# Notebook: an antibody Fv against a DUF6378 domain protein

## The starting design and how it sits

The target is a DUF6378 domain-containing protein from Pseudomonadaceae. Every structure and outcome below was computed by a structural model, not measured, so the effects are plausible but untested.

Target sequence: MRAPDFLKAGLGHMQDRAVTYDKPQGERSMGMTVALANVLLAEKLREPLSEEDGWNFMELLKLVRSKQGEFKADNYEDRAAYAGLAGEAAFDERGPKAADQDCIFIEAAPPAGGRS

Starting antibody, heavy and light variable domains: VH: QVQLTESGPGLVAPSQSLSITCTVSGFRSLSGYYHWVRQPPGKGLEWLVVIIQADIAFYNSALKSRLSISKDNSKSQVFLKMNSLQTDDTAMYYCAREGRNTYWGQGTTLTVSS VL: DIELTQSPATLSVTPGDSVSLSCRASQSVDDKVHWYQQKSHESPRLLIKYASELESGIPSRFSGSGSGTDFTLSINSVETEDFGMYFCQQSYTLRRTFGGGTKLEIK

Residues are numbered sequentially along each chain, not by an antibody scheme.

In the starting pose, the heavy chain covered most of the site. In CDR-H1, R28, S31 and Y33 reached the target's F91, D92, E93, P96, N38 and P48. In CDR-H2, I52, Q53, A54 and F58 lay along a largely nonpolar helical face that includes the target's M32, V34, A35 and V39. CDR-H3 placed R100 beside the target's R94, two like charges close together.

The light chain held the other edge. D31 and E53 formed salt bridges with the target's R46, Y50 also contacted R46, and K32 hydrogen-bonded to backbone around E43. In CDR-L3, Y92 packed against E43 and L94 against V39.

## CDR-H3 and the CDR-H2 face

The first candidate carried heavy R97K, in CDR-H3. The change was predicted to be neutral, and the incumbent stayed. R97 had only grazed the target's E93, and K97 made no steady contact. Both side chains are positively charged, and little contact was at stake.

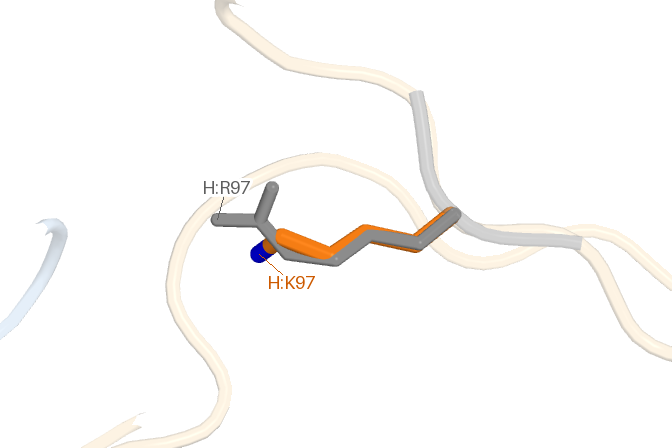
Heavy R97K, with the old side chain in gray, the new one in orange and the old binder laid onto the new pose; no target residue is close enough to be drawn in blue. Dashes in these pictures mark polar contacts in a single prediction; some don't hold up in repeat predictions, and the text doesn't count them.

The next candidate paired heavy Q53E with heavy A54I, neighbors in CDR-H2. It was disfavored by the calculation, and the incumbent stayed. Q53 had packed on the target's V34 and A35 and hydrogen-bonded to N38 and to the backbone of L49, while A54 had packed on M32. The model did not settle on a pose for the new pair. Added charge at 53 and added bulk at 54 may each have hurt, but the test cannot separate them.

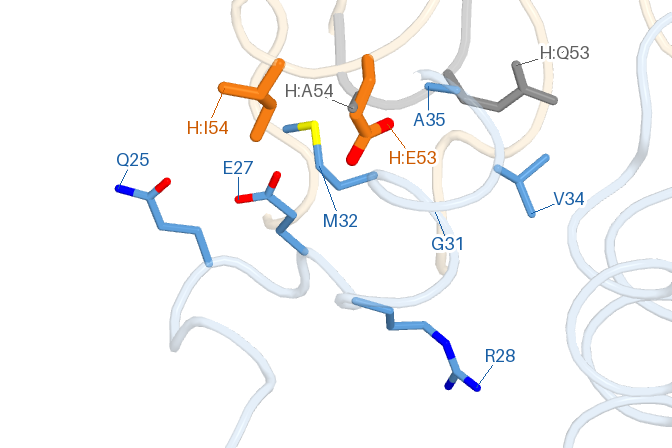
Heavy Q53E and A54I near the target's M32, V34 and A35.

## CDR-H1 and the light-chain edge

Heavy S31K, in CDR-H1, was then joined with light K32Q, in CDR-L1. The pair was expected to reduce affinity and was dropped. S31 had packed on the target's E93, and light K32 had hydrogen-bonded to the backbone of A42, E43 and L45. With no reliable new pose, the loss could not be assigned to either change, though the shorter, uncharged glutamine may have reached that backbone less well.

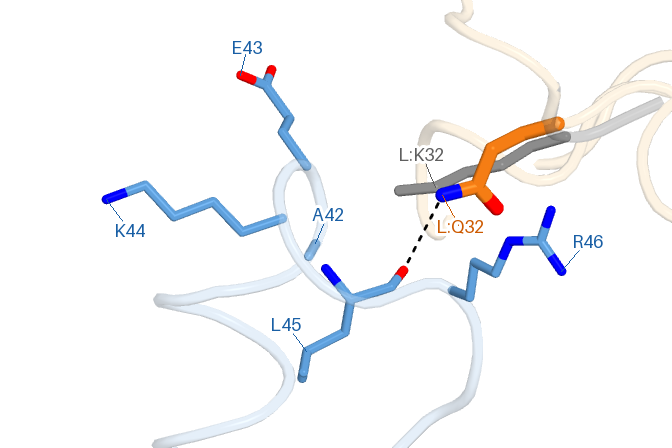
Light K32Q beside the target's A42, E43 and L45.

Heavy S31R + light Y92R put an arginine in CDR-H1 and another in CDR-L3. The model rated this candidate less likely to bind, so the incumbent held. S31 had packed on the target's E93 and light Y92 on E43. Both new side chains faced acidic residues, yet the predicted pose was unreliable; opposite charge alone was evidently not enough to rescue the pair.

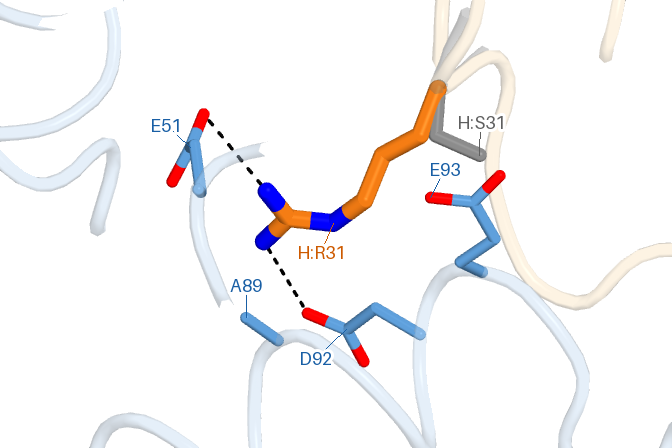
Heavy S31R near the target's E51, D92 and E93.

Heavy E98D, in CDR-H3, came with light D31W, in CDR-L1. The predicted effect was negative, and neither change was kept. E98 had no steady contact, whereas light D31 had formed a salt bridge with the target's R46. Tryptophan has no negative charge with which to replace that bridge, a likely contributor, although the new pose was too uncertain to confirm it.

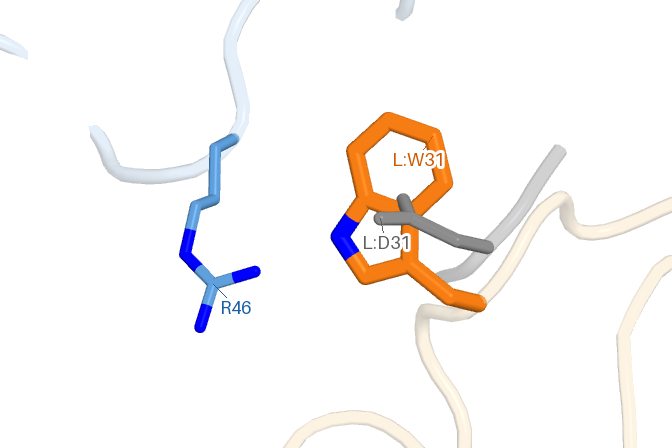
Light D31W beside the target's R46.

Heavy F27Y + heavy R97Y altered CDR-H1 and CDR-H3 together. The calculation called the pair neutral, leaving the incumbent in place. F27 and R97 had each only brushed the target's E93; Y27 now packed on it and Y97 hydrogen-bonded to it. The contacts do not explain why these apparent gains brought no predicted benefit.

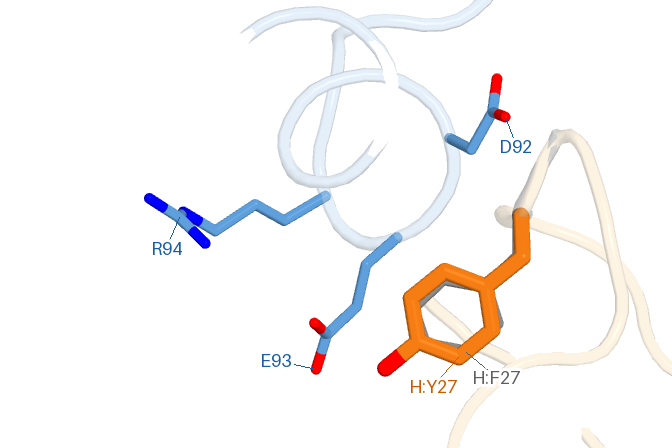
Heavy F27Y near the target's D92, E93 and R94.

## The helix-facing core of CDR-H2 and CDR-H1

Heavy I52S + heavy I56L changed two CDR-H2 residues. The predicted effect was strongly negative, and the incumbent remained. I52 had packed on the target's A35, with I56 lightly touching M32, A35 and L36. No trustworthy pose emerged for the pair. Small, polar serine probably suits this nonpolar patch poorly, but the share due to I56L is unknown.

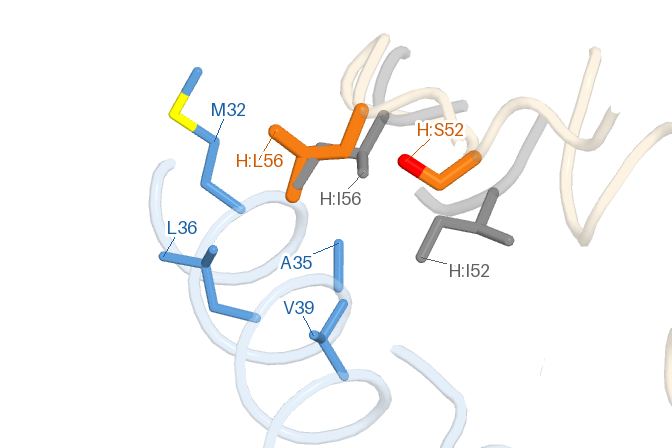
Heavy I52S and I56L near the target's M32, A35 and L36.

Heavy Y33L was tested alone in CDR-H1. It was predicted to be deleterious and was not carried forward. Y33 had hydrogen-bonded to the target's N38 and packed on P48. Leucine can do neither the hydrogen bonding nor the aromatic packing of tyrosine, which may be why the model found no dependable pose.

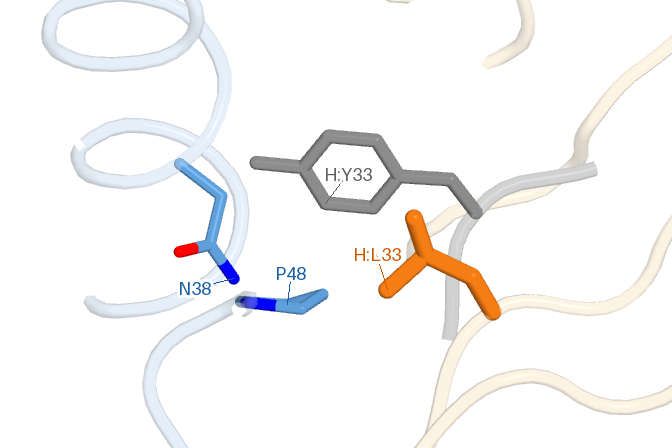
Heavy Y33L beside the target's N38 and P48.

Heavy R28H, also alone in CDR-H1, was predicted to be neutral, so the incumbent stood. H28 kept the packing on the target's F91 and D92 but lost the hydrogen bond to the backbone of P96. Meanwhile S31 and R97 gained hydrogen bonds to backbone at D92 and E93, which may have offset that loss.

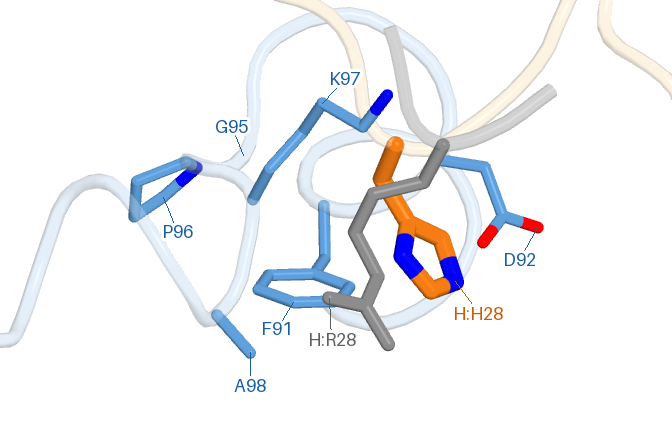
Heavy R28H near the target's F91, D92 and P96.

## CDR-H3, CDR-L3 and the aromatic position in CDR-H1

Heavy G99H, in CDR-H3, was combined with light Y92F, in CDR-L3. The pair was predicted to be beneficial and became the new incumbent. G99 had made no steady contact, while H99 packed on and hydrogen-bonded to the target's E93. Light F92 kept its predecessor's packing on E43. The new histidine contact is a plausible source of the gain, but the two changes were not separated.

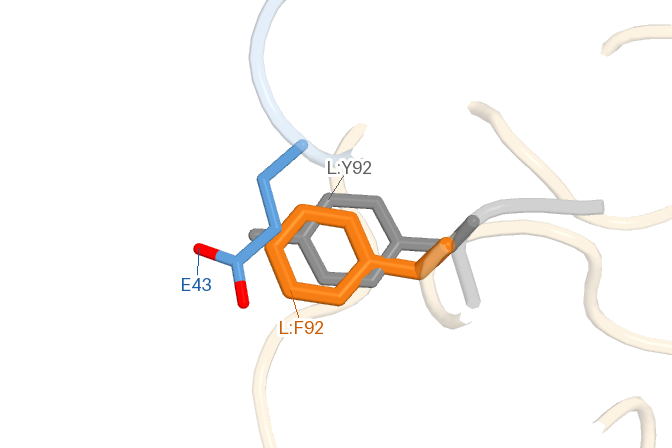
Light Y92F beside the target's E43.

Heavy Y33W revisited the CDR-H1 aromatic on its own. It was expected to enhance affinity and was carried forward. W33 gave up the hydrogen bond to the target's N38 but packed on both N38 and P48. Its larger aromatic surface probably helps. Elsewhere, R100 gained a salt bridge with E52, while H99 kept its packing on E93 but lost its hydrogen bond there.

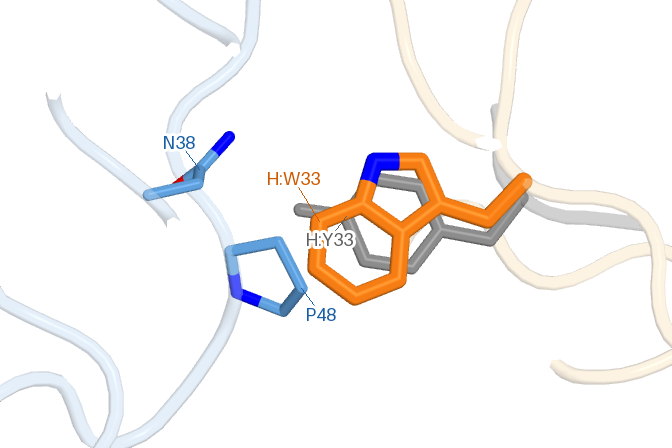
Heavy Y33W beside the target's N38 and P48, with the old binder laid onto the new pose.

Heavy R28I removed a positive charge from CDR-H1. The model predicted no real change, and R28 was retained. Arginine and isoleucine both packed on the target's F91, so nonpolar contact may be sufficient here.

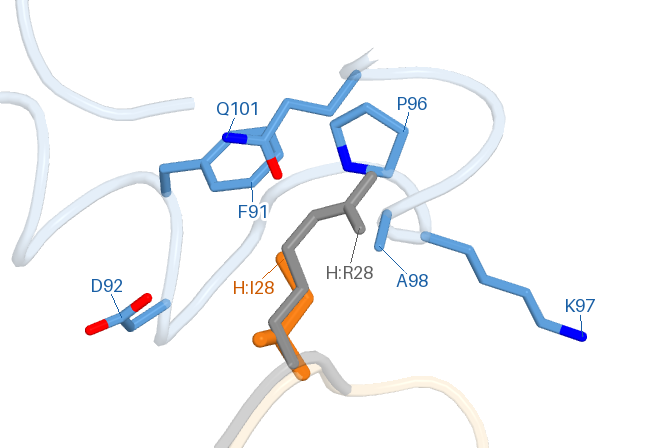
Heavy R28I near the target's F91, D92 and P96.

## The V39 contact, CDR-H3 and the R46 bridge

Heavy F58H, in CDR-H2, was joined with heavy R100I, in CDR-H3. This candidate was disfavored, and the incumbent was unchanged. F58's packing on the target's V39 shrank to a faint touch. R100 had bridged to E52 despite sitting near the like-charged R94; I100 made no steady contact. Losing the bridge and the packing on V39 may both matter, with their shares unresolved.

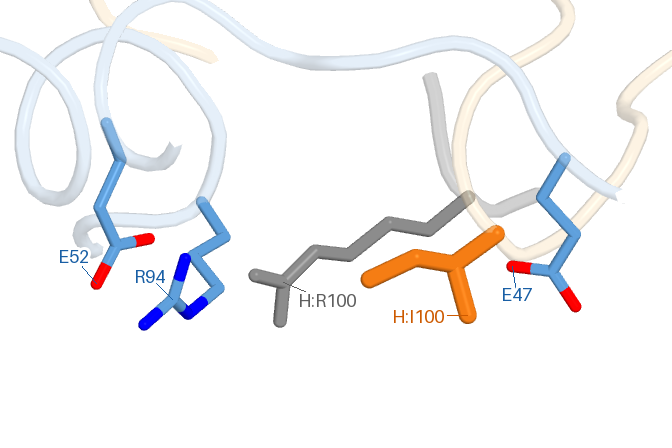
Heavy R100I near the target's E47, E52 and R94.

Heavy S29H, in CDR-H1, accompanied light E53D, in CDR-L2. The predicted effect was neutral, and neither was adopted. S29's hydrogen bond to the backbone of the target's D92 gave way to packing by H29. Light D53 preserved the salt bridge with R46, as its retained negative charge would allow.

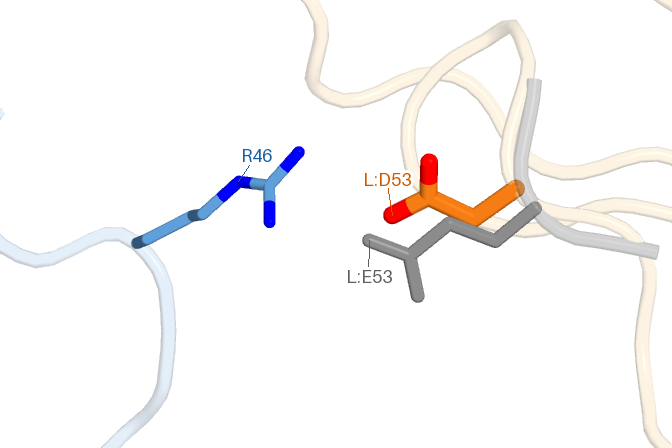
Light E53D beside the target's R46.

Heavy F58V + light L94Y altered two residues that met at the target's V39. The candidate was predicted to be far less likely to bind, and the incumbent stayed. F58 had packed on V39, and light L94 on V39 and A42. Valine's smaller surface may fill this contact poorly, but the pose was not dependable and the tyrosine may share the blame.

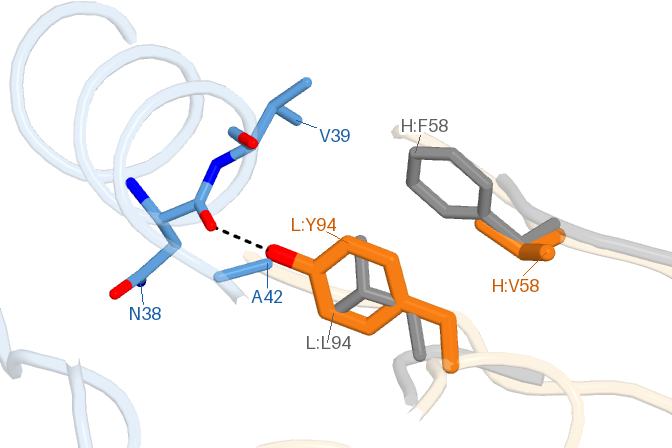
Heavy F58V and light L94Y near the target's N38, V39 and A42.

## CDR-H1, CDR-L3 and the polar rim

Heavy F27Y returned, this time with light F92H. The calculation favored the pair, which became the incumbent. F27 had barely reached the target's E93; Y27 packed on E93 and R94. Light H92 kept the packing on E43. The broader contact from Y27 may contribute, but the candidate does not isolate it from the histidine.

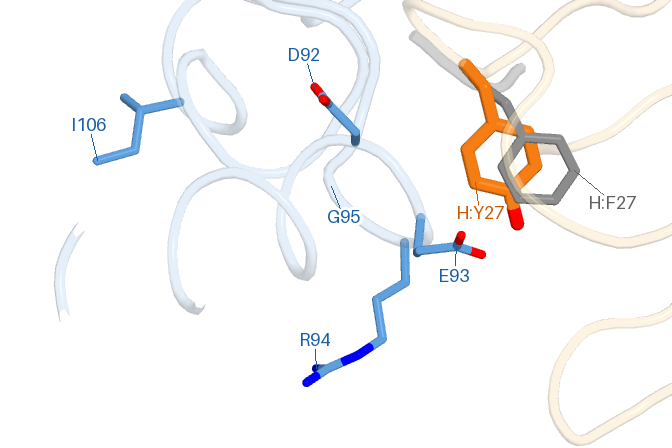
Heavy F27Y near the target's D92, E93 and R94.

Light R95L, in CDR-L3, was predicted to be neutral, and R95 stayed. Neither side chain had a steady target contact, which fits the result, although neighboring T93 gained packing on E43.

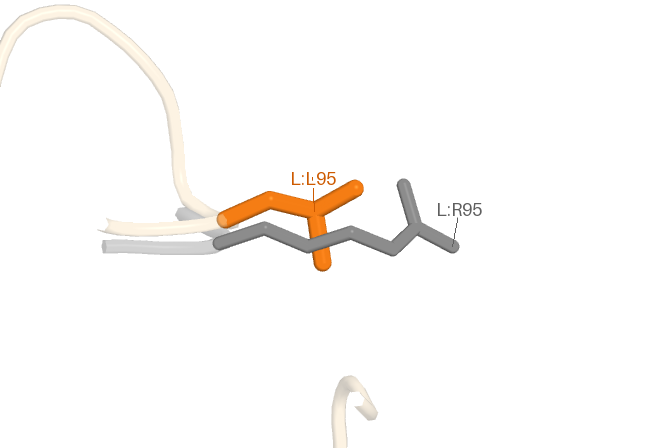
Light R95L, with no target residue close enough to be drawn.

Heavy S31R + heavy A54E brought charge to CDR-H1 and CDR-H2. The pair was expected to reduce affinity, and the incumbent was kept. R31 formed salt bridges with the target's E51 and D92, and E54 bridged to K23 but sat near the like-charged E27. A54's packing on M32 disappeared, and Q53 lost its hydrogen bond to N38. The new bridges apparently did not repay those losses.

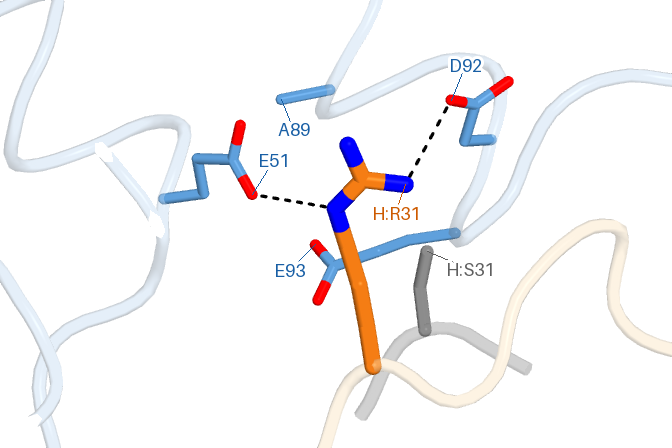
Heavy S31R near the target's E51, D92 and E93.

The overall best was therefore the candidate that introduced heavy F27Y and light F92H, on top of heavy G99H and Y33W. The model predicted a large improvement over the start, with moderate confidence in the interface.

Final antibody, heavy and light variable domains: VH: QVQLTESGPGLVAPSQSLSITCTVSGYRSLSGWYHWVRQPPGKGLEWLVVIIQADIAFYNSALKSRLSISKDNSKSQVFLKMNSLQTDDTAMYYCAREHRNTYWGQGTTLTVSS VL: DIELTQSPATLSVTPGDSVSLSCRASQSVDDKVHWYQQKSHESPRLLIKYASELESGIPSRFSGSGSGTDFTLSINSVETEDFGMYFCQQSHTLRRTFGGGTKLEIK

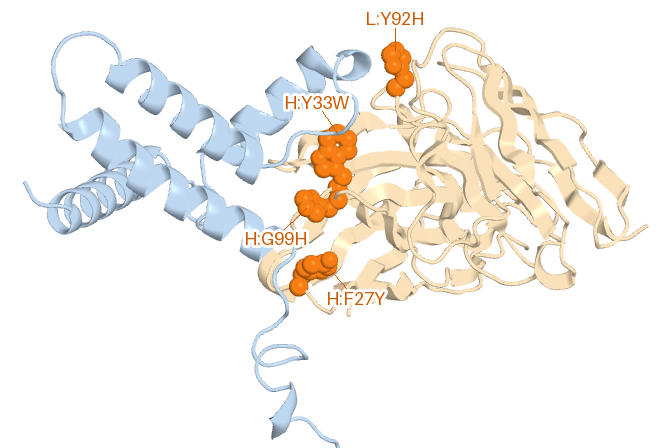
The whole final complex, with the target in pale blue, the binder in pale orange and the side chains that differ from the start as orange spheres.

## What this target wants from a binder

The predictions favor a broad aromatic at heavy 33, against the target's N38 and P48. This is the clearest lesson: tryptophan beat tyrosine and leucine fell short, each tested alone. They also favor keeping nonpolar I52 and F58 against A35 and V39, small A54 by M32, and uncharged Q53 near N38, though the failures there always involved paired changes.

At the rim, heavy Y27 and H99 offer contact with E93, and light H92 packs on E43; their individual benefits remain unproven. Heavy R100 is worth keeping for its bridge to E52. On the light chain, acidic residues at 31 and 53 suit R46, and K32 suits the nearby backbone, again with some doubt from paired tests.

Heavy R28 and light R95 tolerated single substitutions, as did heavy R97 when changed to lysine. The main things to avoid are trimming or polarizing the nonpolar face and adding charge at heavy 31 simply because acids lie nearby: every such candidate fared worse, albeit always alongside another change.